# Changing a minibinder against a LysR family regulator

The target was a LysR family transcriptional regulator from Burkholderiales, possibly just one domain of it.

Target sequence: MTTAPIPWHSRRYQRHGMLPQLVAFEAVVRLGSVTRAADALYMAQPTVSGHLRKLAEALGVRLFVMRGKHLVPTDAALALLTAANEVFDALDRCEQVLATLRGGTRADARLACRPDAIGAAGAA

Starting binder: GEEEYDELNSIKRIILHKSPSGYGGIKVPPRSKLDAEFAGLSAEEAAKEIEKRLKRIEERLKKYPPEEARVNEHNLREARKLLRRLKREL

Modelled complex:
């Protein structure tokens, strides 16, 4: 019996600081350029490249190939992009609720940020 | 390009907010003008408008070289998958 795949919240992903790596990854996919992503994120270009390398190593996949002069995301990168944007959307939804609760009282913050609010985005 | 990327991500989010199997039951303020345009629509009304928008995006993507359209074509397929799921729930 093979073990089930390690879930997205596993210690492997969490211990290696995967969220900054996903941020860099999404920007490179969106902008099509490491240089442009570095500029948009206010990061040095080697920092962005390092995030991409570490992310690819942690996931065991190649994320980009060069085709002519184009930096092309692989099929693995496209699958990861869907997951990355779902993660960012869940965090954005939580932040929008938290911002509303900061305008009210701090007692309300616990009621709005329920455990399933983050996980519900992954069902899609 | 980037305009289609942002629009497609917004559309996916809007579909999920209209869907019982998605973000249903969680109320948050609109994040963008597009979110606000859909906030007052029923799920049925939203699905019809989204279909029109996805068709327009598809036509715009045909004008790009395939390598430049690859990411947006992926996101368009994802949005259409979500829209089909929403329609089944209606």
């Amino acid at each position: 019996m093979t073990t089930a795949p390690i879930p997205w919240h596993s210690r492997r992903y969490q211990r290696h600081g995967m969220l900054p790596q996903l941020v860099a990854f999404e920007a490179v996919v969106r902008l099509g350029s490491v240089t442009r992503a570095a500029d948009a994120l206010y990061m040095a270009q080697p920092t962005v490249s390092g995030h991409l390398r570490k992310l690819a190593e942690a996931l065991g996949v190649r994320l980009f190939v060069m085709r002519g002069k184009h930096l092309v995301p692989t099929d693995a990168a496209l699958a990861l992009l869907t997951a990355a944007n779902e993660v960012f959307d869940a965090l954005d939804r939580c932040e929008q609720v938290l911002a509303t609760l900061r305008g009210g009282t701090r007692a309300d913050a616990r009621l709005a940020c329920r455990p399933d609010a983050i996980g519900a985005a992954g069902a899609a | 390009g980037e305009e289609e990327y942002d629009e497609l991500n917004s559309i996916k989010r809007i579909i999920l907010h209209k869907s019982p199997s998605g973000y249903g039951g969680i109320k948050v303020p609109p994040r963008s003008k597009l979110d606000a345009e859909f906030a007052g629509l029923s799920a049925e009304e939203a699905a019809k408008e989204i279909e029109k928008r996805l068709k327009r995006i598809e036509e715009r993507l045909k004008k790009y070289p395939p390598e430049e359209a690859r990411v947006n074509e992926h996101n368009l397929r994802e949005a259409r998958k979500l829209l089909r799921r929403l329609k089944r729930e209606l």

Every structure and outcome described here came from computation, and none was measured in an experiment.

## Y5W/D6E

Our first step, Y5W/D6E in the binder's first helix, was predicted to weaken binding. Y5 had rested against the target's E26, R30 and L81 while hydrogen bonding to E26 and N85. Tryptophan covered the same residues but lost the hydrogen bonds, which suggested that the tyrosine hydroxyl mattered. The binder's D6 had only grazed target R30, and E6 found no lasting partner. We kept the starting design as the current lead.

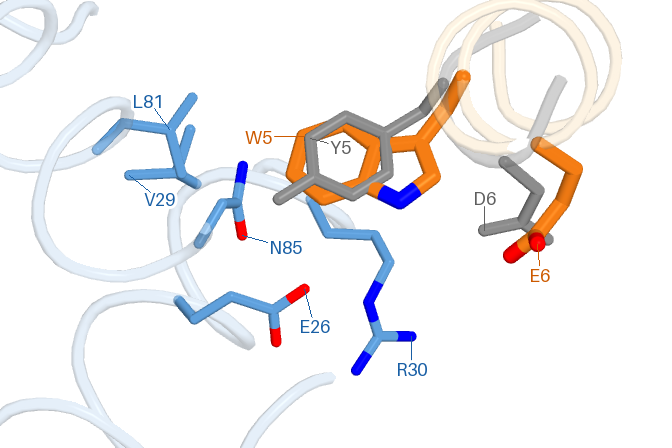
Y5W/D6E beside target E26, V29, R30, L81 and N85, with old side chains in gray, new ones in orange and target residues in blue. Only one of the repeated predictions is pictured each time, with dashes for its possible hydrogen bonds; the text goes by what most predictions agree on, which may be fewer bonds.

## E67T/H74L/R85F

With E67T/H74L/R85F, all in the binder's fourth helix, predicted binding weakened sharply. E67 had lain against target H70 and V72. H74 had leaned on target L78 and hydrogen bonded to its backbone and to T82, which a leucine side chain cannot do. The binder's R85 had been clear of the target. The variant could not be placed reliably, so the loss of the histidine's bonds remained only a plausible cause. The changes were dropped.

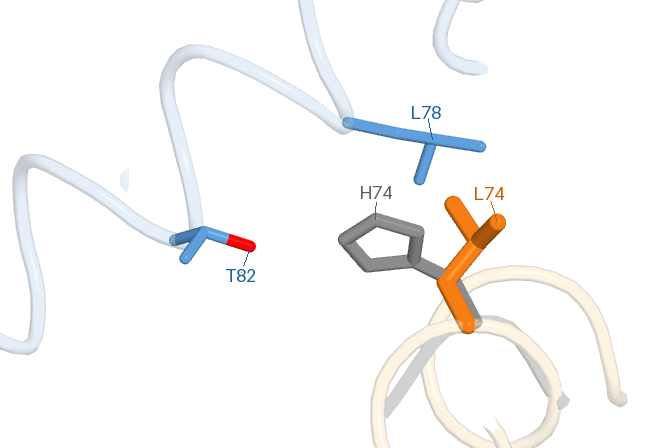
H74L near target L78 and T82, with the variant overlaid on the earlier design's pose.

## E2K/R31A/R70H

E2K/R31A/R70H was predicted to weaken binding, and we left it behind. Each change removed a charge pairing: binder E2 with target R30, binder loop residue R31 with target D89 and D92, and binder R70 with target D75. Histidine at position 70 still hydrogen bonded to the backbone of target P73 and touched L78, but it is shorter than arginine and mostly neutral. A new salt bridge from binder R13 to target D89 apparently did not make up the difference.

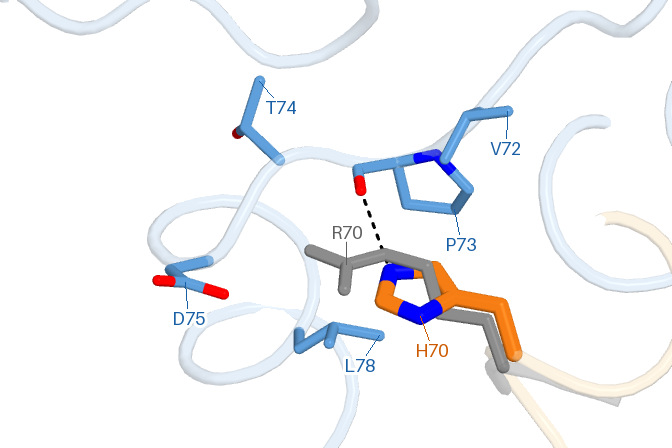
R70H among target V72, P73, T74, D75 and L78.

## N9L/I26R

Next came N9L/I26R, which was predicted to strengthen binding. In the first helix, N9 had hardly reached target N85, whereas leucine settled against it. Even a polar residue offers some surface for a nonpolar neighbor to cover. Binder loop position 26 made no lasting contact before or after, so the leucine was the more visible explanation, though the two were never separated. This became the current lead.

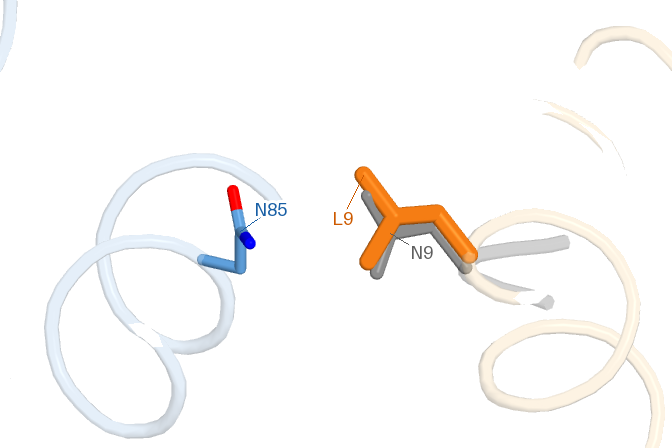
N9L next to target N85.

## L16R/H17E/G40K

L16R/H17E/G40K also gave stronger predicted binding. Binder L16 had been out of contact, and H17 had only brushed target R93. Now R16 formed a salt bridge with target E86, and E17 formed one with R93, so neighboring first-helix positions each met an opposite charge. K40, in the second helix, stayed away from the target.

The binder's loop adjusted too. Its R26 gained a backbone hydrogen bond to target R93, while Y23 lost its hydrogen bond to that arginine, and binder R31 came close to R93's like charge. The new bridges probably outweighed those costs, and all three changes were carried forward.

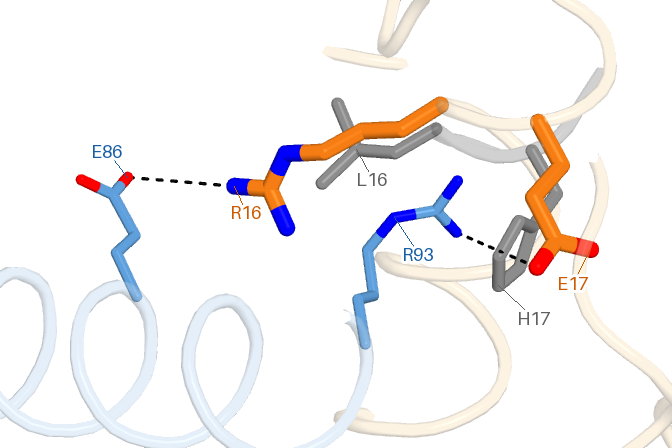
L16R and H17E with target E86 and R93.

## E2I/G24S

Predicted binding strengthened with E2I/G24S. Near the binder's N-terminus, isoleucine gave up the glutamate's salt bridge to target R30 but kept the contact with target L31, a natural partner for a nonpolar side chain. The binder's D6 took over the bridge to R30, so both target residues may now have had suitable neighbors. In the binder's loop, S24 made only glancing contact with target R93, and Y23 regained its packing against D89. This variant became the current lead.

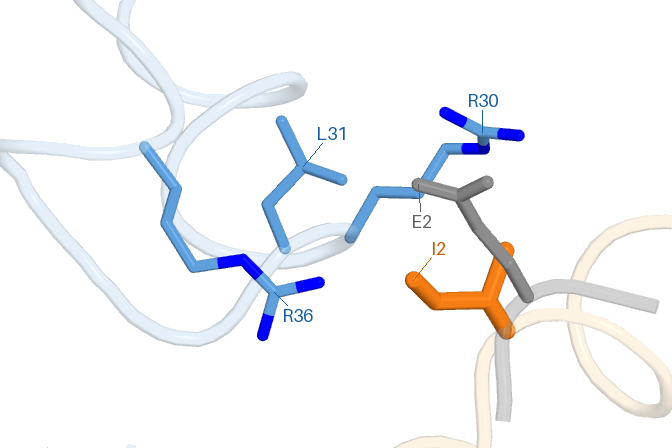
E2I near target R30, L31 and R36.

## I2E/D6E/R16K

I2E/D6E/R16K left predicted binding essentially unchanged. The restored binder E2 touched target R30 and L31 and bridged to R30, as did E6 with that same arginine. Meanwhile K16 scarcely reached target E86, where arginine had made a salt bridge. A gain at one site may have offset a loss at the other, and isoleucine was evidently not essential at position 2. The current lead stayed.

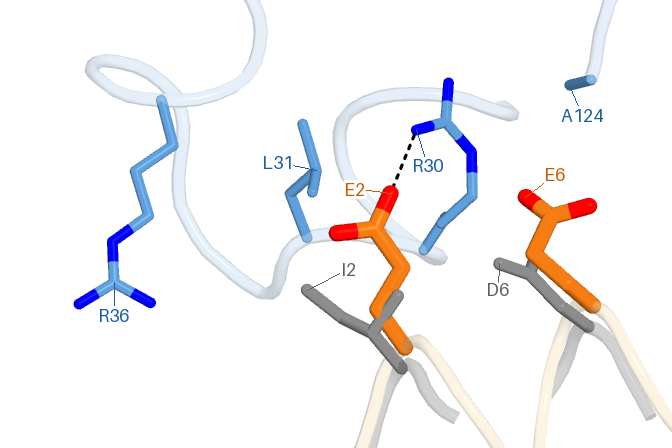
I2E/D6E with target R30, L31, R36 and A124.

## L9Y/E68H/V71I

The combination L9Y/E68H/V71I was predicted to weaken binding. Binder Y9 kept the contact with target N85 and extended to D89, hydrogen bonding to its backbone. In the fourth helix, I71 sat against target V29 and P73 just as valine had, while H68 lost the glutamate's contact with target H70. That loss, or crowding by the larger side chains, might have been responsible, but the contacts did not settle it. We kept none of these changes.

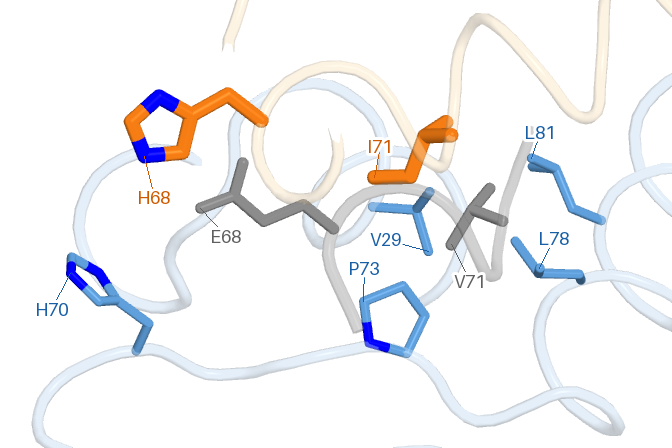
V71I and E68H with target V29, H70, P73, L78 and L81.

## D6K/R26H/R31L

D6K/R26H/R31L weakened predicted binding and was set aside. Lysine at binder position 6 put a positive charge near target R30, and that salt bridge vanished. Binder R26 had contacted the target's R93 and V97, while histidine went to L111 instead. Leucine at binder position 31 lay against target D92 and Q96, relieving the like-charge approach to R93 but surrendering the bridge to D89. Losing charge pairs in both the helix and the loop was a likely cost.

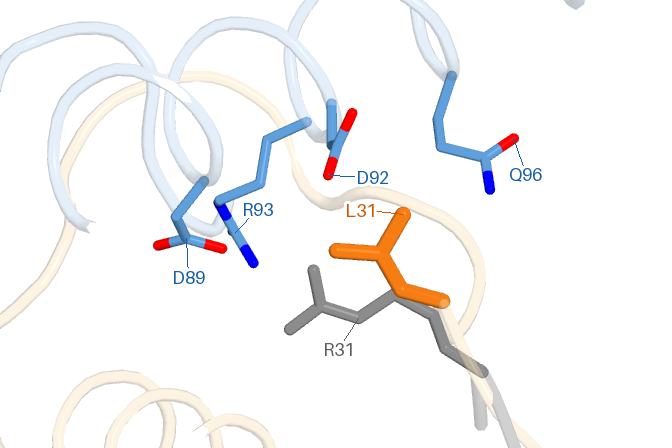
R31L beside target D89, D92, R93 and Q96.

## Y5F/N75D

For Y5F/N75D, the prediction was much weaker binding, with no trustworthy placement of the binder. Phenylalanine lacks the hydroxyl that had let binder Y5 hydrogen bond to target E26 and N85. In the fourth helix, N75D put a charge where there had been faint contact with the target's nonpolar L81. Either could have hurt, although the tryptophan variant had also pointed to the hydroxyl. The current lead was retained.

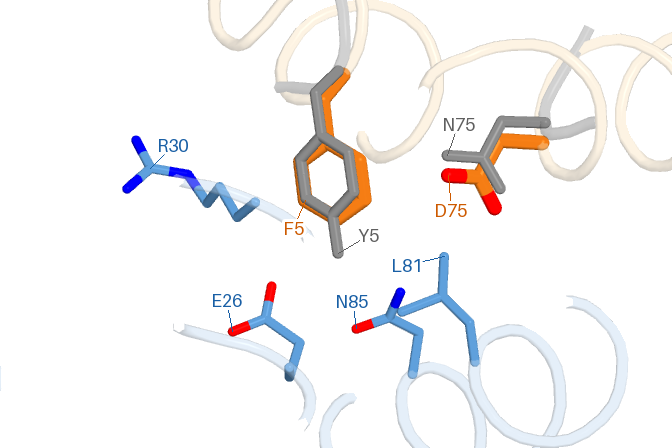
Y5F/N75D, overlaid on the earlier design's pose, with target E26, R30, L81 and N85.

## Y23F/R31F/E68Y

Y23F/R31F/E68Y was predicted to weaken binding greatly. Both loop phenylalanines lay against target R93, but neither could reproduce the polar link to target D89, a hydrogen bond from Y23 and a salt bridge from R31. Binder Y68 added a hydrogen bond to target H70, and binder R13 bridged to D89. However, the binder's D6 and E17 lost their salt bridges and I2 left target L31. The disturbance thus seemed to spread well beyond the changed residues, and we discarded the variant.

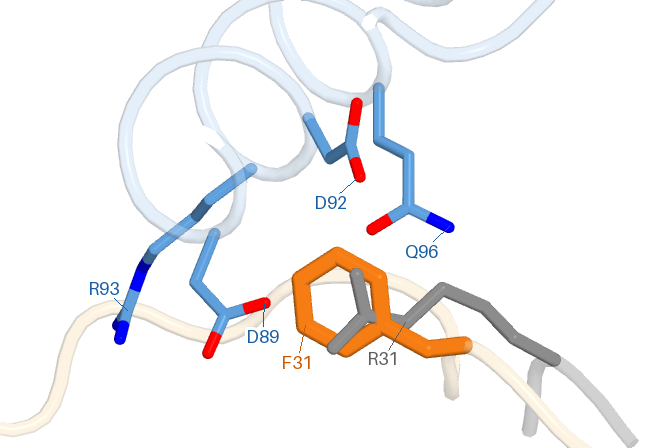
R31F among target D89, D92, R93 and Q96.

## D6N/R16F

A large drop in predicted binding followed D6N/R16F. Both changes removed a charge from the first helix. N6 only skimmed target R30, and F16 found nothing to replace the bridge to target E86. Binder E17 and Y23 also lost their links to target R93 and D89, respectively, suggesting that these neighboring interactions supported one another. The current lead stood.

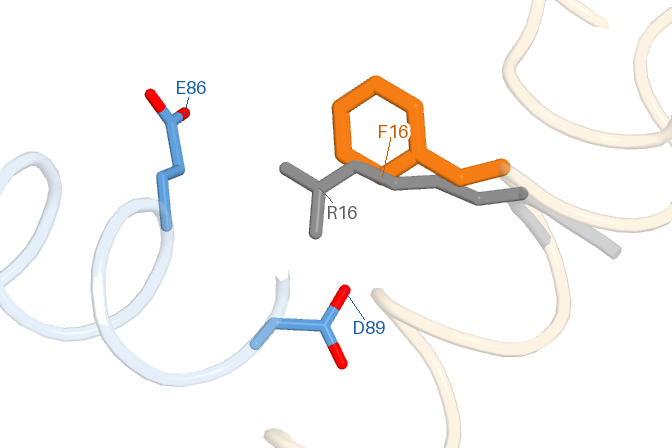
R16F near target E86 and D89.

## E68W/E78L

E68W/E78L, in the fourth helix, was predicted to weaken binding severely and was not kept. The binder adopted a different pose. Its position 68 moved from target H70 to L78 and L81, and its position 78 moved from the edge of target T82 to D89. The new hydrophobic side chains may have favored another arrangement, so their contacts could not be read as additions to the old interface.

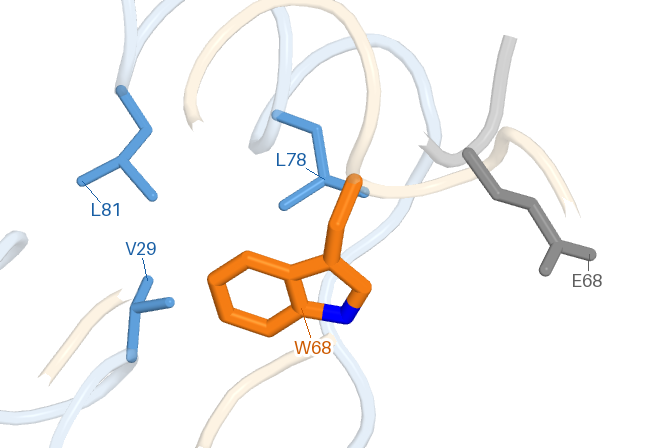
E68W with target V29, L78 and L81, with the old binder overlaid on the new pose.

## I2S/D6M

With I2S/D6M, binding was predicted to weaken. The small, polar serine hardly reached target L31, which isoleucine had covered, and methionine could not pair with the charge of target R30. Neither target residue now had a close partner from these two positions, a likely reason for the decline. We stayed with the current lead.

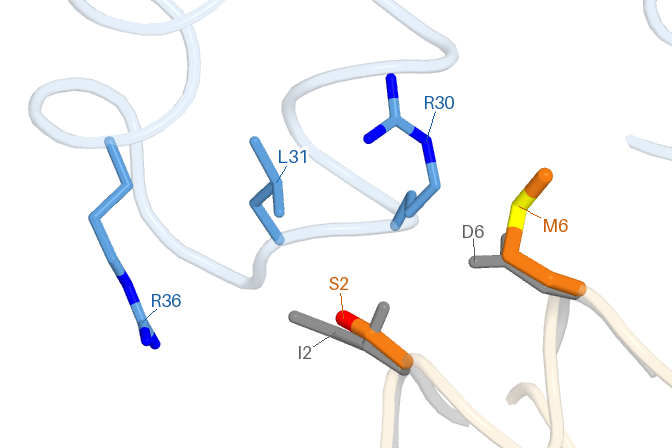
I2S/D6M near target R30, L31 and R36.

## E17M/R31Y

E17M/R31Y lowered the predicted binding strength. Binder M17 fell out of contact, ending the salt bridge to target R93. Binder Y31 hydrogen bonded to target D89 and rested against Q96, while binder V28 lost its own contact with Q96. A neutral hydrogen bond may have been a poor substitute for a charge pair, though the change at position 17 could also have explained the result. Neither was kept.

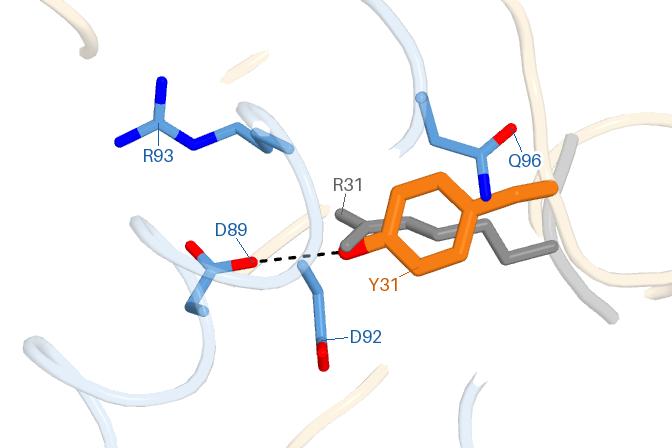
R31Y beside target D89, D92, R93 and Q96.

## Y23L/V28I

The loop changes Y23L/V28I were predicted to weaken binding. Binder Y23 had spanned target D89 and R93, hydrogen bonding to the aspartate, but the shorter leucine held neither. Binder I28 met target R93 and Q96 much as valine had, making the missing tyrosine the likelier cause. The current lead remained in place.

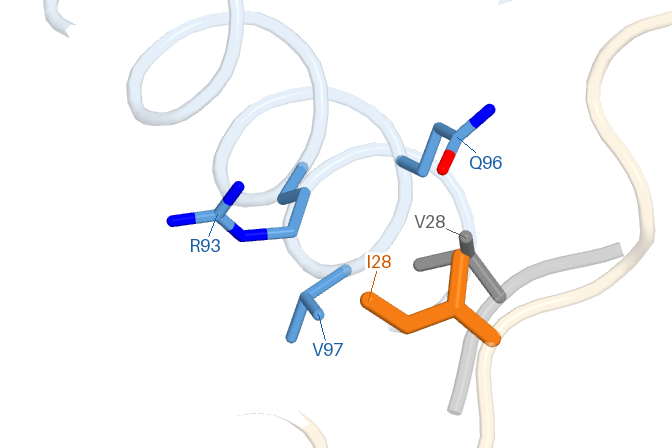
V28I with target R93, Q96 and V97.

## What this target wants from a binder

The best design overall carried E2I/N9L/L16R/H17E/G24S/I26R/G40K and was predicted to bind far more strongly than the start.

Final binder: GIEEYDELLSIKRIIREKSPSGYSGRKVPPRSKLDAEFAKLSAEEAAKEIEKRLKRIEERLKKYPPEEARVNEHNLREARKLLRRLKREL

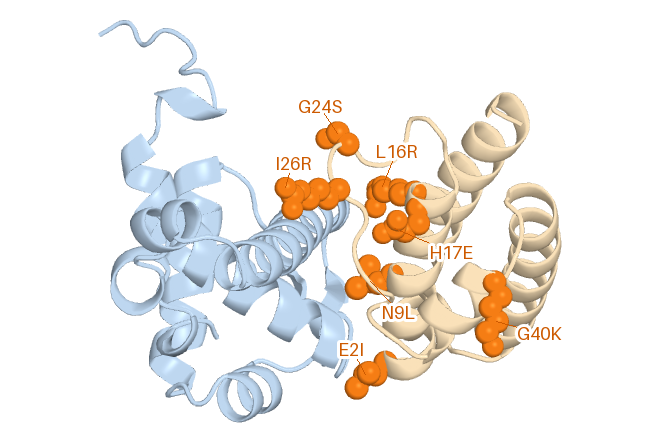
The final complex, with the target in pale blue, the binder in pale orange and side chains that differ from the start as orange spheres.

Because the changes came in groups, each positional preference is an inference. Along the binder's first helix, the predictions favor tyrosine at 5, with its ring against target E26, R30 and L81 and its hydroxyl bonding to E26 and N85. They favor leucine at 9 against target N85, and isoleucine or glutamate at 2 against target L31. Charges should match the target: an acid at 6 for R30, arginine at 16 for E86 and glutamate at 17 for R93.

In the binder's loop, they favor Y23 and R31 as polar partners for target D89, with R26 and V28 lying along the target's R93, Q96 and V97. In the fourth helix, they favor keeping E67 and E68 by target H70, R70 paired with target D75, V71 against target V29 and P73, and H74 bonded to target T82 and the L78 backbone.

The predictions argue against removing the tyrosine hydroxyls, neutralizing or reversing paired charges, and putting bulky aromatics at binder position 68. On this largely polar surface, trading a salt bridge or hydrogen bond for hydrophobic bulk usually went with weaker predicted binding.